Mutating a nanobody against an HTH HARE-type domain-containing protein

The target, from Hungatella hathewayi, possibly one domain of the full protein: MGYSFLDLAKEVLEYESIPLSVEEIWEAAGRNGLLEKLSSSGTPPFRTLSARIYVDLKNNQDTIFEQVSKRPAKFFLKGQTAGL

The starting nanobody: QVQLQESGGGLVQPGGSLRLSCAASGSVSSIELMGWYRQAPGKQREQVATISTDGYTEYADSVKGRFTISRDNAKNTVYLQMNSLKPEDTAVYYCNAFYSLDEYEYDQSWGQGTQVTVSS

Predicted structure:
Amino acid sequence: MGYSFLDLAKEVLEYESIPLSVEEIWEAAGRNGLLEKLSSSGTPPFRTLSARIYVDLKNNQDTIFEQVSKRPAKFFLKGQTAGL
Amino acid sequence: QVQLQESGGGLVQPGGSLRLSCAASGSVSSIELMGWYRQAPGKQREQVATISTDGYTEYADSVKGRFTISRDNAKNTVYLQMNSLKPEDTAVYYCNAFYSLDEYEYDQSWGQGTQVTVSS
């Protein structure tokens, strides 16, 4: 129904086409006006996006995300080839 | 570590209401997100509602407008007010807390589950 943090992360990763940290996803979302699309609440803090991606990775068998590195933590979309 | 204590489940008729509670203890300052999941027999566990420590909420489409998640930050307790209950809401409801161990590592805790049964 509504536009979620995970929808926002998907959109950013599709457009940028490289693995990104949560901070980089947040910054790109801000630059592209995506934060306003989170219409079900006010402006959420950066920490909320980080928690929601990790929760999805741990709890959603159908997650579209993957963590591609740990130090620094970077995320990408399953089945998409990154320009490394 | 974070420990969770759930309460509030039960048997209710269609159209009825229940309120679930989940109190967190332990390393509560490290909690980033709390929420409710549910699992009906033969189905995958699904996210129902979540709330961040700053009060930002998200709901599954199937419960939006009927369920309300809220948080008492002073008591580290989240509540799920379930109104207009339907037989399809019958499930075991689990509280979940997602918390940081350090900058690079997260963990989560689950409650024991509480049965909600909506039946005439």

Residues are numbered sequentially along each chain, with no antibody scheme. The site was mainly a helical face of the target, running from Arg47 to Asn59, with Phe5 and a few loop residues alongside. The starting nanobody paired its Glu32 with target Arg47 and its Thr50 and Glu58 with target Arg52. Its Leu33, Phe98 and Tyr106 lay against the helix, while its framework reached target Asn59 and Gln61.

All structures and outcomes here were predicted computationally, and none was tested by experiment. Each trial mutated the nanobody, starting from the best design so far, and was compared with that design.

1. Mutating leucine 33 to tryptophan, threonine 50 to lysine and threonine 57 to tryptophan gave a large predicted loss. The variant could not be placed reliably on the target. Leu33 had rested on target Ala51 and Arg52, and Thr50 had hydrogen-bonded to that arginine. Added bulk and a positive charge beside it were plausible causes, though they could not be separated.

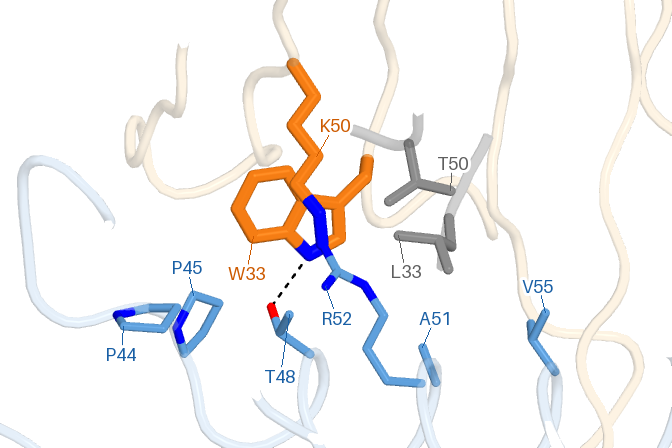
Leucine 33 to tryptophan and threonine 50 to lysine near target Ala51, Arg52 and Val55, with old side chains gray, new ones orange and target residues blue. In every panel, a dashed line is a polar contact in that particular model; the text goes by what most predictions agree on, which may be fewer bonds.

2. With tyrosine 56 to lysine, threonine 57 to asparagine and tyrosine 104 to tryptophan, predicted affinity hardly moved. Lys56 kept the tyrosine's contact with target Phe5 and made hydrogen bonds to target Leu38 and Arg52. Asn57 found no steady partner, and the ring at 104 moved from target Arg71 to Phe46. These exchanges may have balanced out, and the starting design was retained.

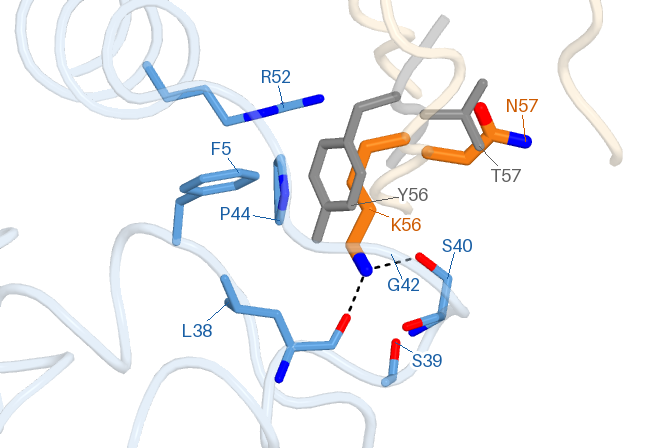
Tyrosine 56 to lysine and threonine 57 to asparagine, with target Phe5, Leu38 and Arg52.

3. Aspartate 54 to glutamate, threonine 57 to alanine and tyrosine 106 to tryptophan made the modelled interaction stronger. The longer Glu54 reached target Thr48 with a hydrogen bond, while Ala57 only grazed the target. In CDR3, Trp106 gave up the tyrosine's hydrogen bond to target Ser50 but spread across Ser50, Ala51 and Tyr54. A broad ring probably suited that patch of small side chains, although the credit was shared. All three mutations were carried forward.

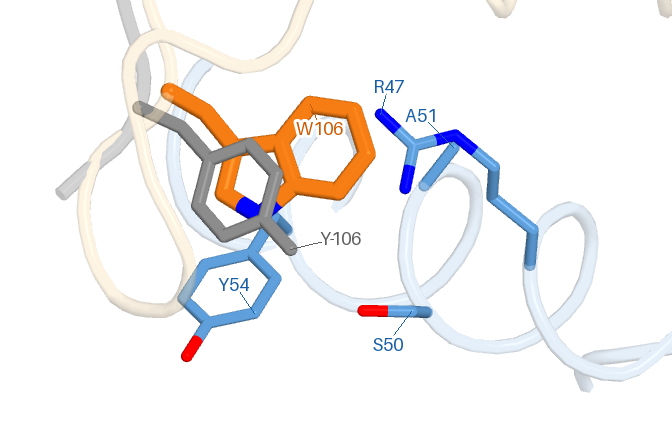
Tyrosine 106 to tryptophan, with target Arg47, Ser50, Ala51 and Tyr54.

4. Threonine 50 to valine, glutamate 58 to leucine and tyrosine 104 to aspartate were expected to hurt badly, and no dependable complex emerged. Valine resembles threonine in shape but lacks the hydroxyl that bonded to target Arg52, and leucine cannot replace Glu58's salt bridge to it. Stripping the arginine of both partners was a likely cause, though the ring lying against target Lys70, Arg71 and Ala73 went too.

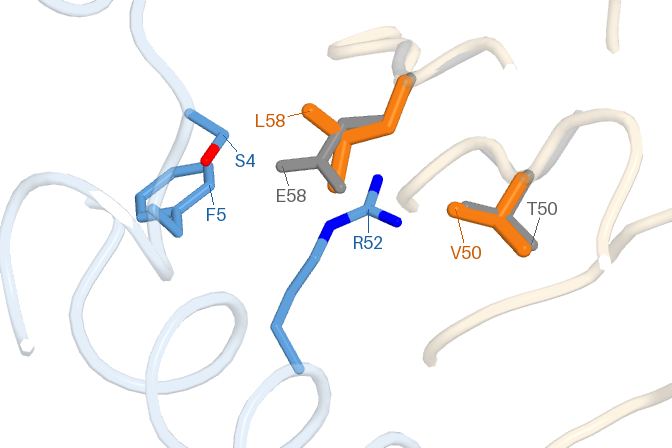
Glutamate 58 to leucine and threonine 50 to valine, laid onto the earlier pose beside target Ser4, Phe5 and Arg52.

5. Predicted affinity decreased sharply with threonine 50 to arginine, glutamate 58 to tyrosine and tyrosine 104 to valine. Again the binding mode was uncertain. Target Arg52 would have lost its acidic partner and faced another positive charge, while Val104 offered less surface to the target's Lys70 to Ala73 stretch.

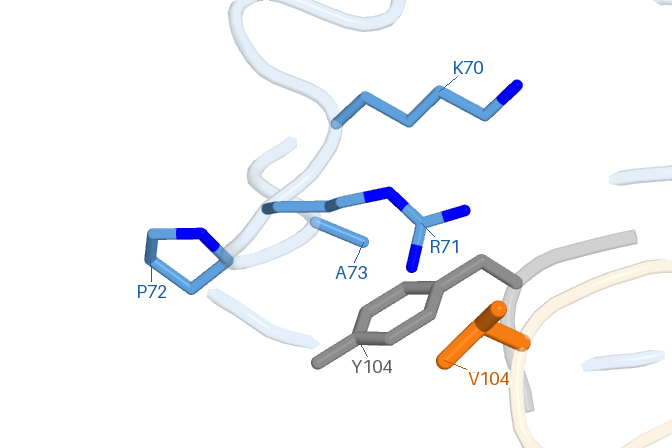
Tyrosine 104 to valine, laid onto the earlier pose beside target Lys70, Arg71, Pro72 and Ala73.

6. Tyrosine 56 to asparagine, made alone in CDR2, gave a predicted gain. The tyrosine had leaned on target Phe5 and Pro45, with a backbone hydrogen bond to Arg52. Asn56 kept that bond and the Phe5 contact, touched target Thr48 and added a side-chain hydrogen bond to Arg52. Its compact amide apparently served the arginine well enough to outweigh the loss of Glu58's bond to the target Phe5 backbone. The mutation was kept.

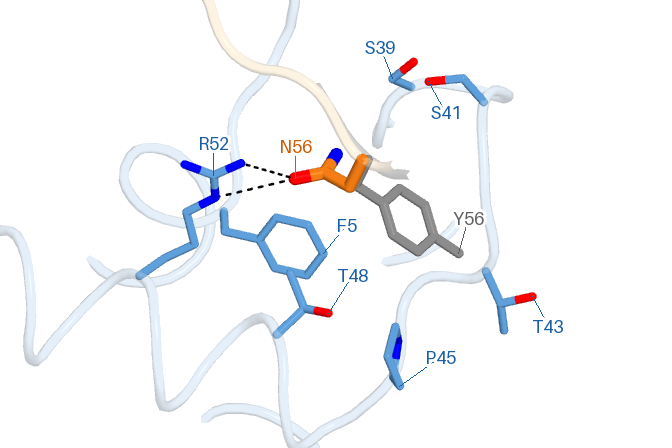
Tyrosine 56 to asparagine, with target Phe5, Pro45, Thr48 and Arg52.

7. The modelled interaction became much weaker with glutamate 54 to serine, asparagine 56 to glycine and asparagine 96 to serine. Ser54 no longer bonded to target Thr48, and Gly56 retained only the backbone bond to target Arg52. Ser96 lost a marginal contact with target Asn59, whose hydrogen bond to framework Tyr37 also disappeared. Removing the asparagine at 56 probably contributed, given the previous trial.

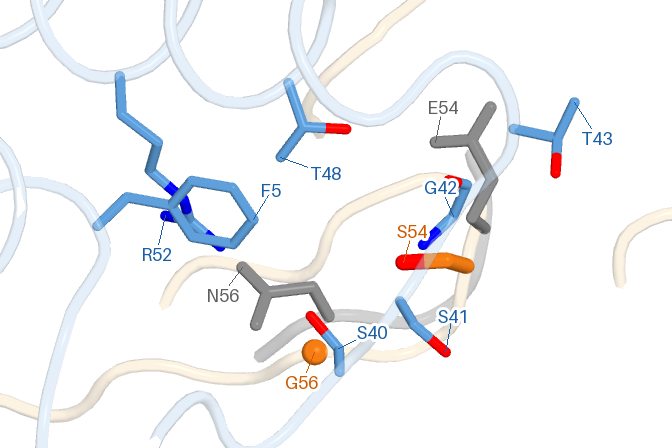
Glutamate 54 to serine and asparagine 56 to glycine, with target Phe5, Ser41, Thr48 and Arg52.

8. Leucine 33 to alanine, asparagine 56 to tryptophan and phenylalanine 98 to leucine produced a large predicted loss. Ala33 scarcely reached the target's Ala51, Arg52 and Val55 patch that leucine had covered, though Leu98 stayed on the helix. Trp56 lay along the target's Gly42 to Pro45 loop, and neither it nor Thr50 bonded to target Arg52. The new loop contacts seemed a poor exchange for those at the centre.

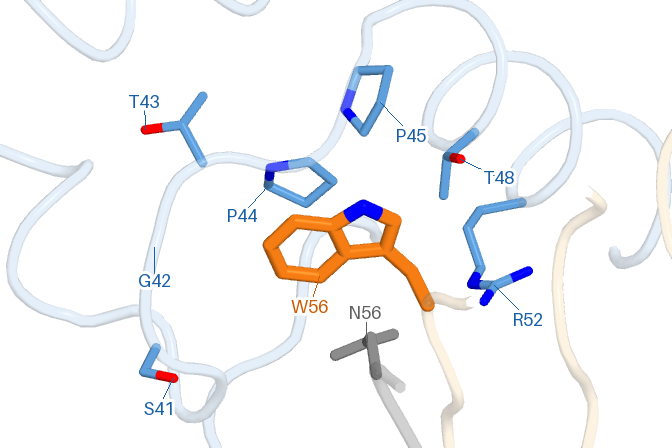
Asparagine 56 to tryptophan, with target Gly42 to Pro45, Thr48 and Arg52.

9. For threonine 50 to serine, alanine 57 to arginine and tyrosine 104 to tryptophan, predicted affinity fell steeply. The contacts did little to explain it. Ser50 still bonded to target Arg52, and Trp104 stayed on target Arg71, trading Ala73 for Pro72. Arg57 only brushed target Arg52, so repulsion between them was no more than a possibility.

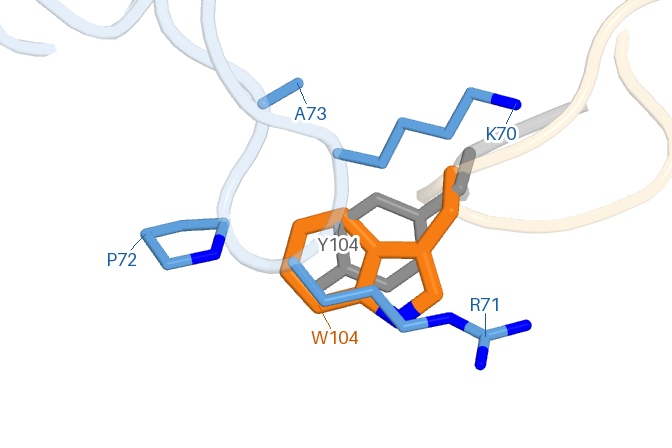
Tyrosine 104 to tryptophan, with target Lys70, Arg71, Pro72 and Ala73.

10. Three CDR3 mutations, phenylalanine 98 to alanine, glutamate 103 to arginine and tyrosine 104 to phenylalanine, increased predicted affinity. Ala98 largely gave up the ring's contacts with target Tyr54, Val55 and Lys58, Phe104 left target Arg71 and Ala73, and position 103 still had no steady partner. Elsewhere, Trp106 gained a hydrogen bond to target Ser50, Gln108 met target Tyr54 and Glu32 met target Thr48. Removing bulk may have let these residues settle onto the helix. All three mutations were carried forward.

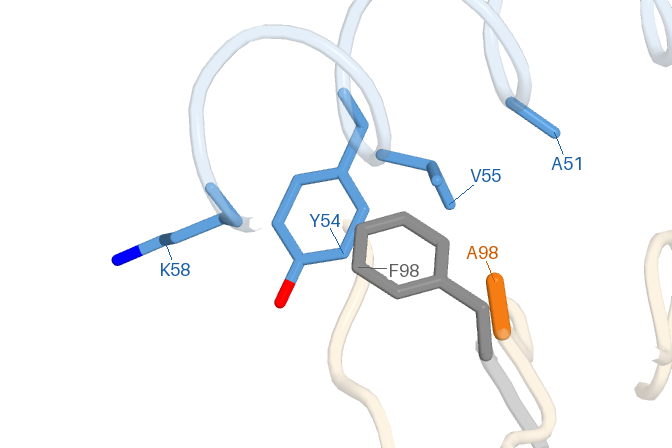
Phenylalanine 98 to alanine, with target Ala51, Tyr54, Val55 and Lys58.

11. Isoleucine 31 to valine, threonine 50 to serine and glutamate 58 to aspartate left the modelled interaction essentially unchanged and were not kept. Val31, like the isoleucine, only skimmed target Arg47. Ser50 preserved the hydrogen bond to target Arg52 and Asp58 the salt bridge, suggesting that the hydroxyl and charge mattered more than exact size. Serine alone was therefore an unlikely explanation for trial 9.

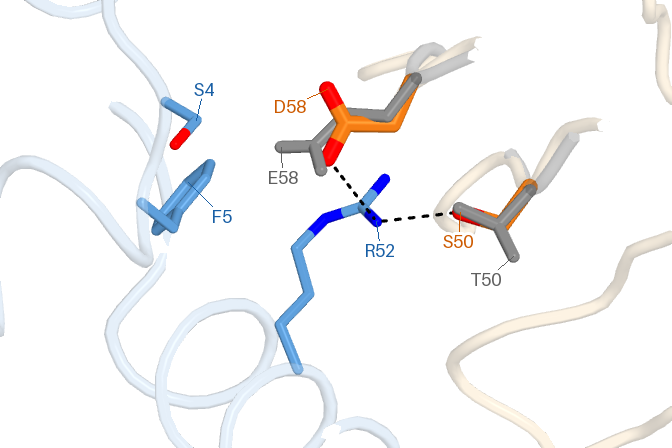
Glutamate 58 to aspartate and threonine 50 to serine, with target Ser4, Phe5 and Arg52.

12. A large predicted loss followed isoleucine 51 to valine, alanine 98 to phenylalanine and glutamine 108 to tryptophan. No trustworthy arrangement was found. Ile51 had been peripheral, but Gln108 had lain on target Tyr54 and bonded to target Asn59. Phe98 had been accommodated in earlier designs, so the trouble may have been the lost amide or two large rings competing for space.

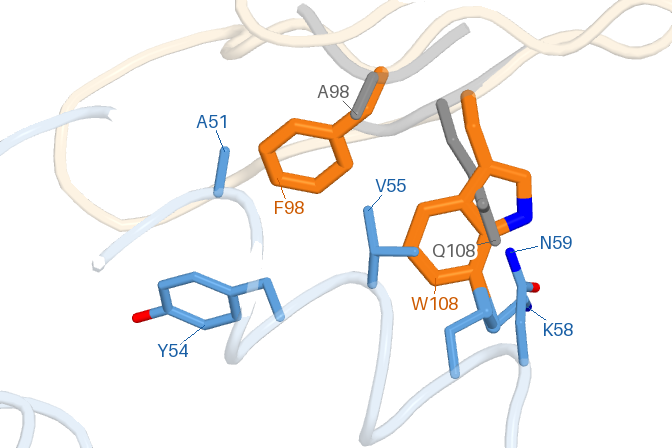
Glutamine 108 to tryptophan and alanine 98 to phenylalanine, with target Tyr54, Val55, Lys58 and Asn59.

13. Alanine 98 to isoleucine, serine 100 to glutamine and glutamine 108 to asparagine were expected to hurt. Gln100 and Asn108 preserved the hydrogen bonds to target Arg47 and Asn59, but the nanobody shifted. Ile98 now touched target Ala51 and Val55, Leu33 lost both, and Tyr37 bonded to target Arg52 instead of Asn59. The branched isoleucine may have displaced the leucine rather than adding to its grip.

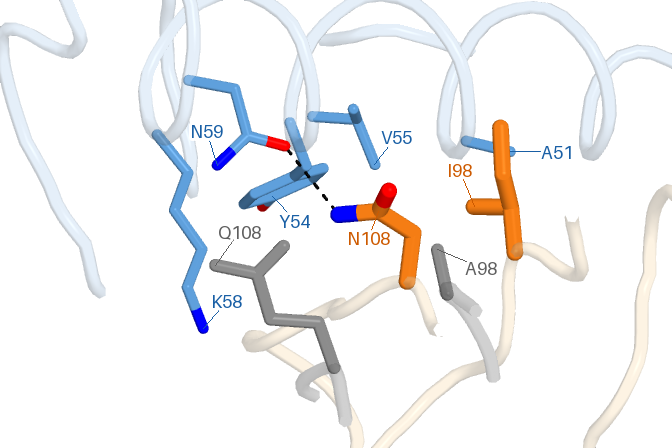
Glutamine 108 to asparagine and alanine 98 to isoleucine, with target Ala51, Tyr54, Val55 and Asn59.

14. Predicted affinity held about level with leucine 33 to isoleucine, glutamate 54 to alanine and serine 100 to asparagine, and the best design so far stood. Ile33 covered the same target residues as leucine. Ala54 lost touch with target Pro45, Asn100 lost the bond to target Arg47, and Glu58's salt bridge to target Arg52 lapsed. Why this cost so little was unclear, though Ala98 did gain contact with target Tyr54.

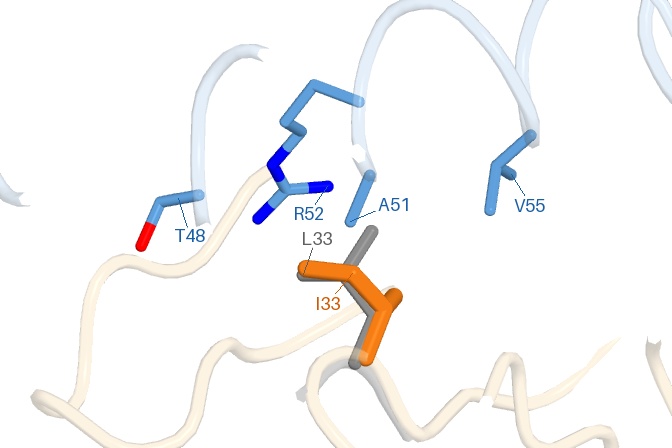
Leucine 33 to isoleucine, with target Thr48, Ala51, Arg52 and Val55.

15. Changing glutamate 32 to tryptophan, isoleucine 51 to tryptophan and asparagine 56 to tryptophan greatly weakened the modelled interaction. Trp32 lay on target Ala51 and Tyr54, without the glutamate's salt bridge to Arg47 or hydrogen bond to Thr48. Trp51 stayed peripheral. Trp56 touched more of the target but lost the side-chain bond to Arg52, and Trp106 came away from target Ser50. Extra surface apparently could not replace these polar pairings.

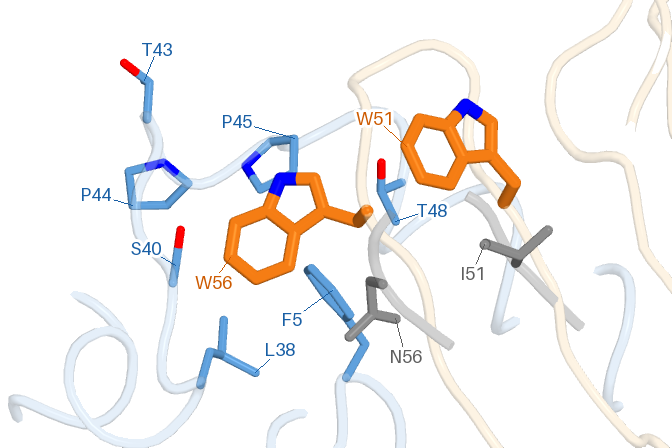
Asparagine 56 to tryptophan and isoleucine 51 to tryptophan, with target Phe5, Leu38, Ser40, Pro45 and Thr48.

16. Glutamate 32 to lysine, leucine 33 to alanine and tryptophan 106 to leucine caused a steep drop in predicted affinity, leaving no credible binding mode. Lys32 would have set a like charge against target Arg47, while the other two mutations shrank the side chains flanking target Ala51. Any of them could have been responsible.

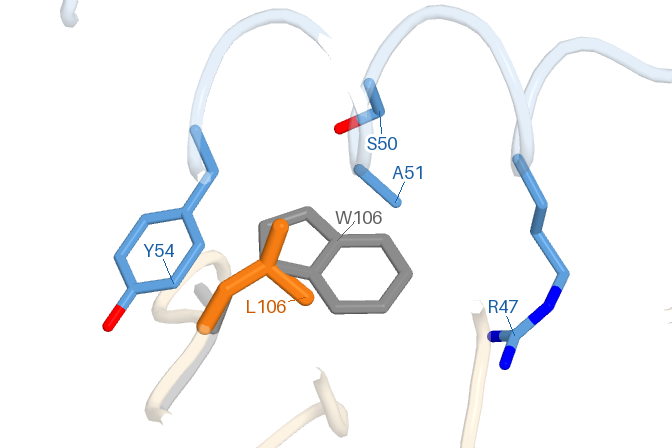
Tryptophan 106 to leucine, laid onto the earlier pose beside target Arg47, Ser50, Ala51 and Tyr54.

17. With leucine 33 to phenylalanine, threonine 50 to phenylalanine and isoleucine 51 to leucine, the predicted loss was large. Phe33 kept the leucine's partners, and Leu51 had no steady contact. Phe50 pressed against target Arg52 in place of a hydrogen bond, Asn56 lost both its bonds to that arginine, and Glu58 no longer packed against it. The added rings probably disturbed the polar cluster there.

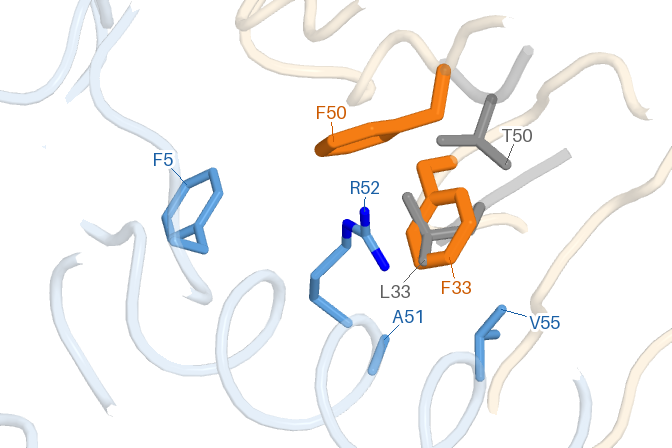
Leucine 33 to phenylalanine and threonine 50 to phenylalanine, with target Phe5, Ala51, Arg52 and Val55.

The best design overall came from trial 10 and included the mutations of trials 3 and 6. Its predicted affinity was far above that of the start, with moderate confidence in the modelled interface.

Its sequence: QVQLQESGGGLVQPGGSLRLSCAASGSVSSIELMGWYRQAPGKQREQVATISTEGNAEYADSVKGRFTISRDNAKNTVYLQMNSLKPEDTAVYYCNAAYSLDRFEWDQSWGQGTQVTVSS

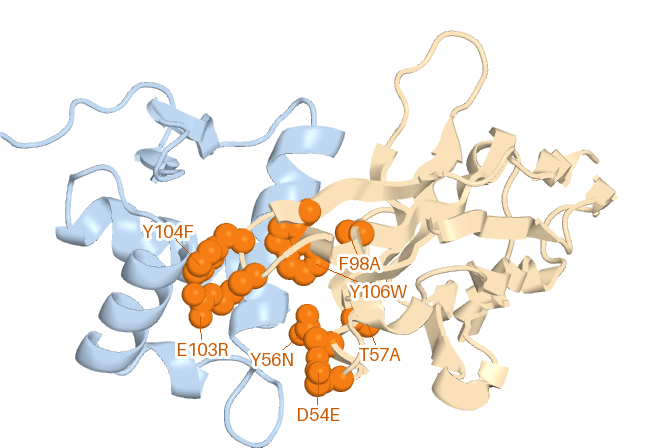
The final complex, with the target pale blue, the nanobody pale orange and side chains that differ from the start as orange spheres.

Against this target, the predictions favored a compact polar cluster around its Arg52: threonine or serine at nanobody position 50, asparagine at 56 and an acid at 58. They also favored keeping Glu32 opposite target Arg47. On the helix, the preferred arrangement was leucine or isoleucine at 33 over target Ala51 and Val55, tryptophan at 106 across target Ser50, Ala51 and Tyr54, and a small residue at 98. Nanobody Gln108, Tyr37 and Trp110 completed the interface around target Asn59, while positions 54 and 100 appeared more forgiving.

The predictions argued against positive or hydrophobic side chains at 50, tryptophan at 56, replacing the acids at 32 or 58, and alanine or aromatic rings at 33. Only asparagine 56 was tested alone, so the other preferences remain inferences from mutations made together.